# Changing a minibinder for histidyl-tRNA synthetase

The target is histidyl-tRNA synthetase from Bacilli, possibly a single domain of it.

Target sequence: MLALEEEGIELDIEENLDLFIVTMGDQADRYAVKLLNHLRHNGIKADKDYLQRKIKGQMKQADRLGAKFTIVIGDQELENNKIDVKNMTTGESETIELDALVEYFKK

Starting minibinder: QSAADIVIKKMKELFSEVPEEKKEHAQKMLDVLIEIIREGEKLSLRKLKNKVMDKLLELMPEDDEEDDKLYRNTSHIFNSAIDNQ

The predicted pose of the binder on its target:
Amino acid sequence: MLALEEEGIELDIEENLDLFIVTMGDQADRYAVKLLNHLRHNGIKADKDYLQRKIKGQMKQADRLGAKFTIVIGDQELENNKIDVKNMTTGESETIELDALVEYFKK
Amino acid sequence: QSAADIVIKKMKELFSEVPEEKKEHAQKMLDVLIEIIREGEKLSLRKLKNKVMDKLLELMPEDDEEDDKLYRNTSHIFNSAIDNQ
Repeated sequence: MLALEEEGIELDIEENLDLFIVTMGDQADRYAVKLLNHLRHNGIKADKDYLQRKIKGQMKQADRLGAKFTIVIGDQELENNKIDVKNMTTGESETIELDALVEYFKK
Repeated sequence: QSAADIVIKKMKELFSEVPEEKKEHAQKMLDVLIEIIREGEKLSLRKLKNKVMDKLLELMPEDDEEDDKLYRNTSHIFNSAIDNQ
């Protein structure tokens, strides 16, 4: 009778993240949860850290998950409505308005 | 009075504000970053920022709040310099 053990139950190996959201501080972390949901509703494969790691730990997680881009959000980014979007392949970044993030990925 | 000189001056002030027990570590990182800035003076400030921030991230320990502050504030120093061009 015994059913076979499924291999490859972890099926999303063809999916790399579009964006990993790195946060500094509680306000940014709460905002990032809302941003994450918004990005996902717009078809953007995004994630964030849930273990309250510091920046380097979060960047290492972004790299392990194969994120194509990262952003770092702290209080000043929220206040100024500006972020640097870093391309993880080239190491180059671009400053955009935080509100333009979905549009950035739809191009 | 170059933009690179201004950035270096502000980074020296920033890195000197760490707690005493972290000053040797901060100085070692700062020395490396200053060398990058001096060697890259012909680069745009944006490209220089990218190089400095990547190296700083490489040098930082993984779970250190003071290094997170250095990372954040170094980025802001460069952004301010870029905005003032």

Every structure and binding effect described here is computed, and none is measured.

## E58→Y and Y71→R

What happens with E58→Y in the binder's third helix and Y71→R in its fourth? The variant underperforms badly in silico and is dropped. Originally, E58 makes a backbone hydrogen bond with the target's K56, and Y71 rests against the target's I55. The variant cannot be placed reliably, so its contacts are unknown. Putting a charge beside greasy I55 may be costly, but neither change is tested alone.

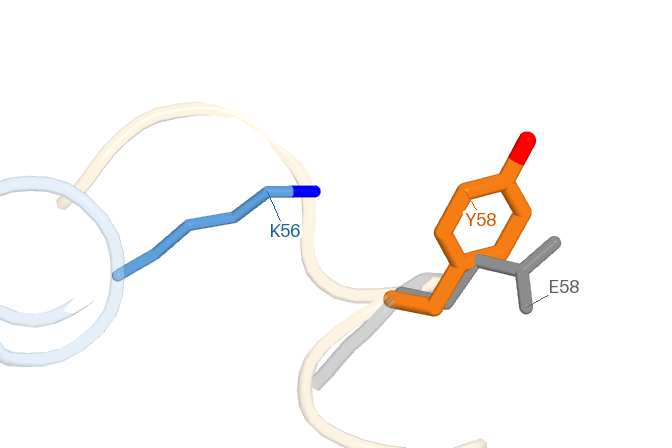
E58→Y near the target's K56, with the variant overlaid on the earlier pose, the old side chain gray, the new one orange and target residues blue. The close-ups each come from a single predicted structure, whose polar contacts are dashed; the text follows the consensus of the predictions, so the two can differ.

## D54→N

Does D54→N, in the third helix, make a difference? It outperforms the start in silico and becomes the working design. The aspartate's salt bridge with the target's K86 gives way to hydrogen bonds with K86 and the backbone of target G91. An amide can donate hydrogen bonds as well as accept them, which may suit these neighboring strands.

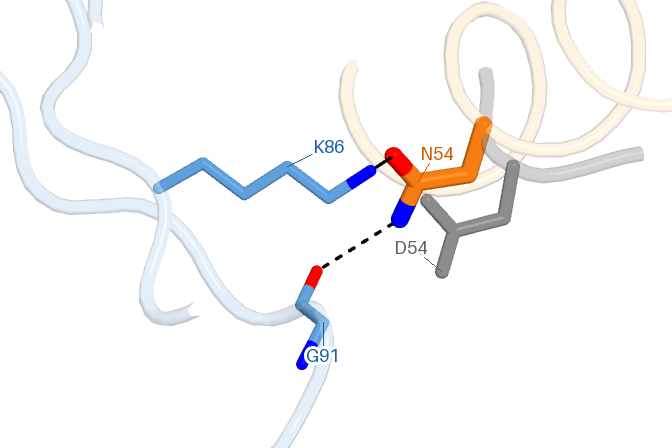
D54→N with the target's K86 and G91.

## L57→Y

How does L57→Y fare in the same helix? It underperforms by a wide margin, so leucine stays. Both residues lie against the target's K56 and M59 and make a backbone hydrogen bond with K56. Elsewhere, binder N50 shifts from target G91 toward S93, and binder N79 loses target Q76. The larger ring may nudge the binder out of position, though the local contacts do not explain the loss.

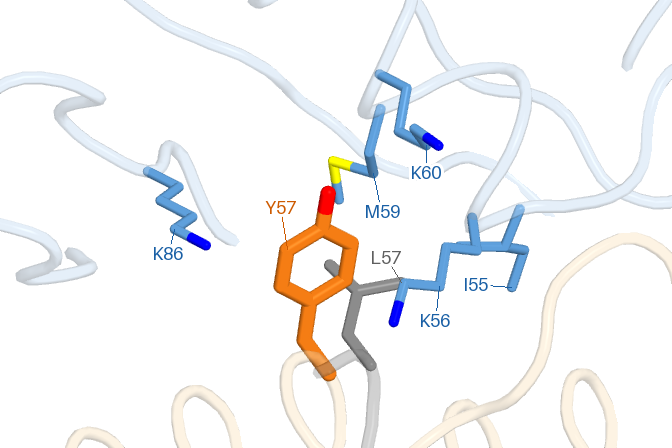
L57→Y among the target's I55, K56, M59, K60 and K86.

## D63→E and D68→N

What about D63→E, in the loop before the fourth helix, with D68→N in that helix? The pair underperforms in silico and is set aside. N68 keeps the aspartate's contacts with the target's K54 and I55. The longer E63 leans on K54 but loses the hydrogen bond to its backbone. Either that bond or the charge removed near a lysine could matter.

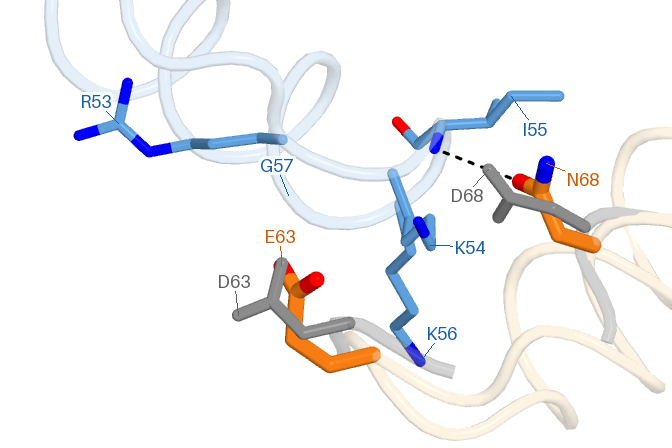
D68→N and D63→E beside the target's R53 through G57.

## R72→Y

What does R72→Y do in the fourth helix? This variant strongly outperforms the working design in silico and replaces it. Arginine lies only against the target's M24. Tyrosine keeps that contact, extends to target G74, Q76 and E77, and hydrogen bonds to E77 and the backbone of D75 and Q76.

The fit makes chemical sense: a ring covers the methionine, while a hydroxyl can meet the exposed backbone groups at the start of a target helix. Binder K69 also settles against M24, and binder H76 gains a hydrogen bond to E77.

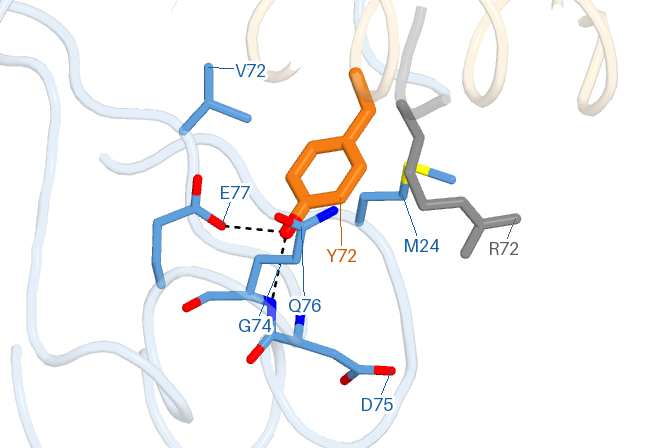
R72→Y with the target's M24, V72 and G74 through E77.

## E65→R and Y72→F

How do E65→R and Y72→F, both in the fourth helix, compare? They underperform heavily and are discarded. Phenylalanine still covers the target's M24 and G74 but, lacking a hydroxyl, loses tyrosine's hydrogen bonds. Meanwhile E65, which only grazes target K54, becomes a positive charge close to that lysine. Lost bonds and repulsion could both contribute.

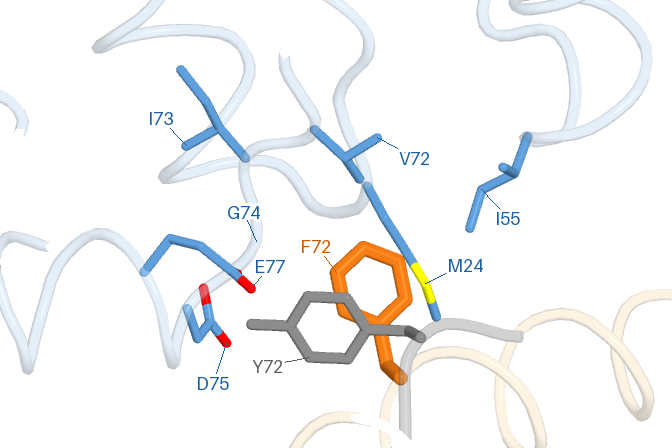
Y72→F among target residues including M24, G74, D75 and E77.

## Q1→S and D68→S

What follows from Q1→S at the binder's tip and D68→S? Together they outperform the working design in silico, and both carry forward. Position 1 has no lasting target contact either way. S68 keeps the packing and backbone hydrogen bond with target I55 but withdraws from M24 and K54. Target K54 now forms a salt bridge with binder E65 and a backbone hydrogen bond with binder D63. The smaller serine may make room for this, although its effect is not isolated.

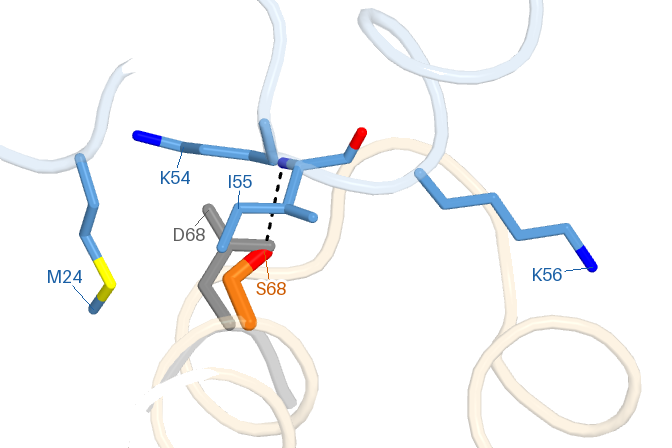
D68→S with the target's M24, K54, I55 and K56.

## R46→Q and S68→D

And if R46→Q, in the third helix, accompanies S68→D? The result is about level in silico, so the working design stands. Glutamine trades arginine's salt bridge with target D84 and hydrogen bond to T95 for hydrogen bonds to S93. D68 again reaches the target's M24 and K54. The changes may offset each other, or both may matter little.

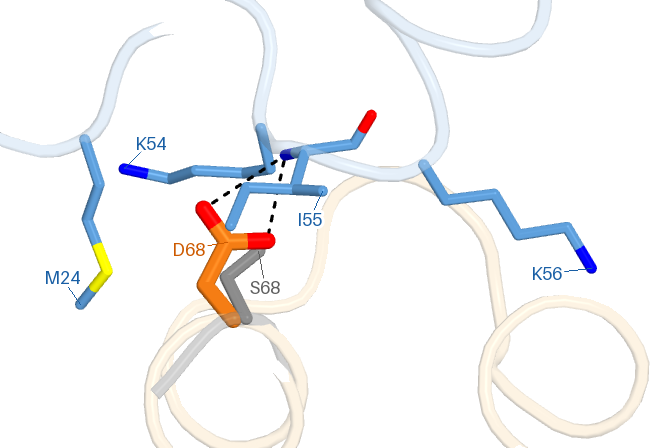
S68→D with the target's M24, K54, I55 and K56.

## Y72→F and N73→Y

How does Y72→F do alongside N73→Y? The variant falls far below the working design and is not kept. F72 touches the target's M24, V72, G74 and E77, but tyrosine's hydrogen bonds are gone. N73 only brushes target Q76, and Y73 finds no stable partner. Both phenylalanine variants underperform sharply, pointing toward the hydroxyl, though each carries a second change.

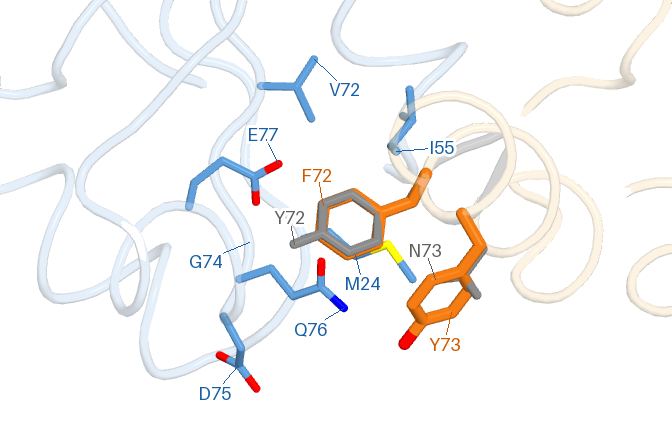
Y72→F and N73→Y near target residues including M24, G74, Q76 and E77.

## R46→E

What does reversing a charge with R46→E do? It makes little difference in silico, and arginine stays. Glutamate gives up the links to target D84 and T95 without finding replacements, and binder N50 loses a hydrogen bond to target S93. The R46 salt bridge therefore seems dispensable, however convincing it looks in the model.

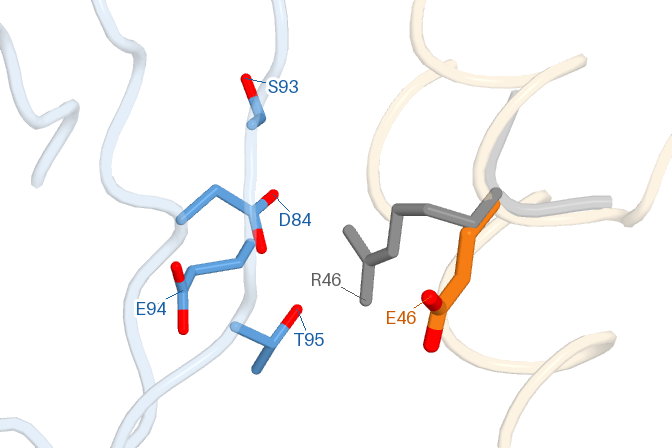
R46→E near the target's D84, S93, E94 and T95.

## H76→Q

Does H76→Q, in the fourth helix, shift the prediction? The variant roughly matches the working design, which keeps histidine. The binder's new glutamine still rests on the target's Q76 and hydrogen bonds to E77, losing the bond to target Q76. An amide can apparently cover enough of the polar ring's role.

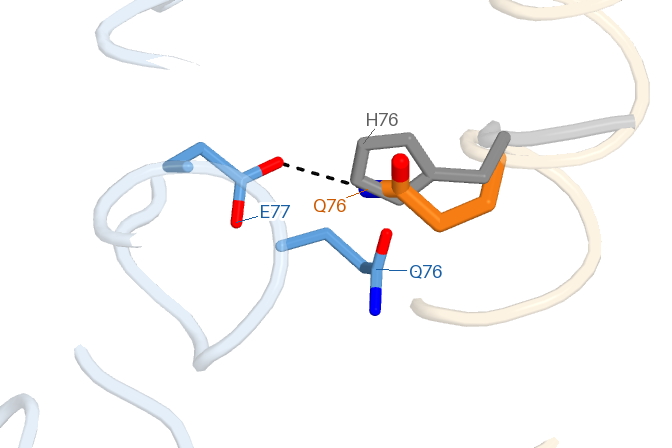
The binder's H76→Q beside the target's Q76 and E77.

## E62→Q and S75→K

What comes of E62→Q in the loop and S75→K in the fourth helix? Performance in silico is essentially unchanged, and neither is adopted. E62 has no persistent contact here, and Q62 just skims target K56. Where serine hardly reaches target D84, lysine forms salt bridges with D84 and E77. Binder R46 loses its own bridge to D84, so the lysine may largely be taking over an existing pairing.

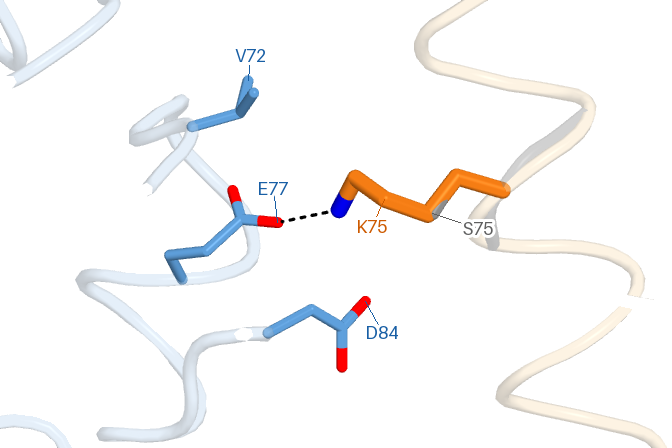
S75→K with the target's V72, E77 and D84.

## E58→F and Y72→T

Where do E58→F and Y72→T leave the binder? It underperforms in silico, so both are dropped. F58 preserves the backbone hydrogen bond with target K56, which needs no particular side chain. T72 touches only target M24. Threonine has a hydroxyl but is probably too short to bring it to target D75, Q76 and E77. E58→F may share in the loss.

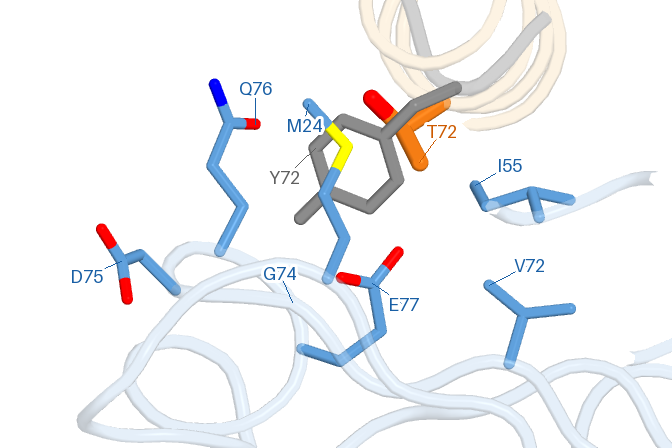
Y72→T with the target's M24, I55, V72 and G74 through E77.

## N50→D and P61→D

What is the effect of N50→D in the third helix with P61→D in the loop? The variant outperforms in silico and becomes the working design. D50 keeps asparagine's contact with target E92 and hydrogen bonds to S93, and now nestles against S93 too. Position 61 only grazes target K56 either way, but binder E62 moves against that lysine. Extra negative charge may suit this lysine-rich stretch, though the modest contact shifts cannot show which change helps.

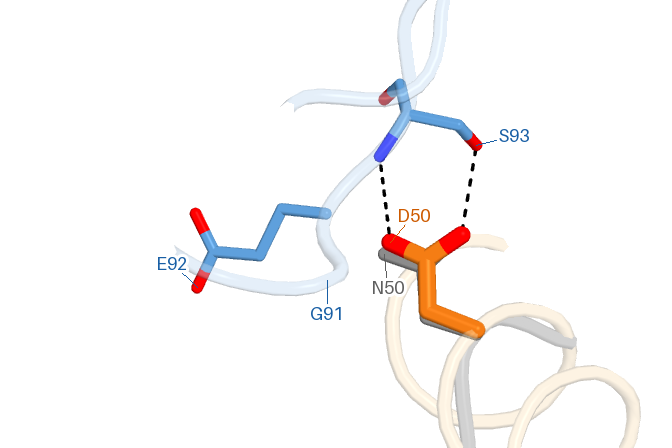
N50→D beside the target's G91, E92 and S93.

## R46→K and E58→K

How do R46→K and E58→K perform together? They come out about even in silico and are not carried forward. K46 hydrogen bonds to the backbone of target S93 but loses arginine's links to D84 and T95. K58 retains the backbone bond to target K56 despite its reversed charge, suggesting that glutamate is not essential there.

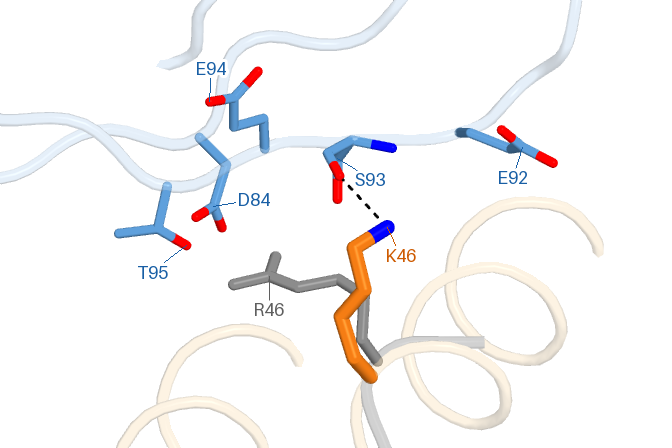
R46→K near the target's D84 and E92 through T95.

## S68→G

What happens when S68→G removes a side chain? The variant holds roughly level, and serine stays. Glycine loses the hydrogen bond to target I55 and only skims I55 and M24. Binder E65 loses its bridge to target K54, while binder Y71 gains contact with target M59. That packing may compensate, or the lost bonds may contribute little.

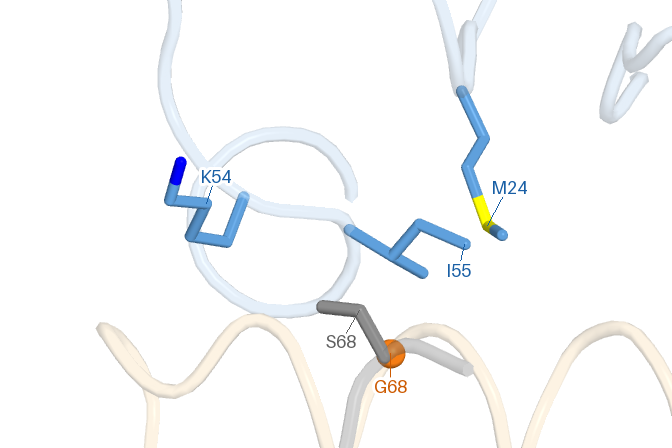
S68→G with the target's M24, K54 and I55.

## The resulting design

The best design carries Q1→S, N50→D, D54→N, P61→D, D68→S and R72→Y. It far outperforms the start in silico, with a confidently predicted interface.

Final sequence: SSAADIVIKKMKELFSEVPEEKKEHAQKMLDVLIEIIREGEKLSLRKLKDKVMNKLLELMDEDDEEDSKLYYNTSHIFNSAIDNQ

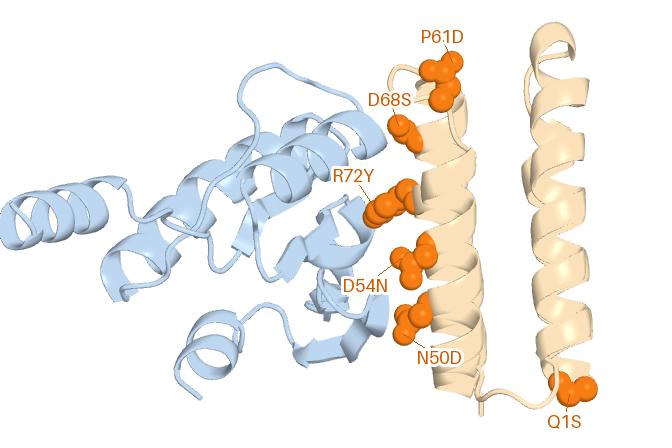
The final complex, with the target pale blue, the binder pale orange and side chains that differ from the start as orange spheres.

## What this target wants from a binder

Above all, the predictions favor tyrosine at binder position 72, with a ring against target M24 and a hydroxyl within reach of D75, Q76 and E77. On the target helix containing I55 and M59, they favor the compact hydrophobic L57. Binder Y71 covers I55, though it is never changed alone.

Along the target's strands, they favor a neutral amide at binder position 54, linking K86 and G91. Aspartates at binder positions 50 and 61 and serine at 68 belong to favored pairs of changes, so their individual value is less certain. Binder position 46 tolerates either charge, 76 accepts glutamine, and 68 accepts glycine.

The predictions argue against tyrosine at 57 and, from paired changes, against phenylalanine or threonine at 72 and arginine at 65 or 71. Salt bridges alone are a poor guide here, since variants gain or lose them with little predicted effect.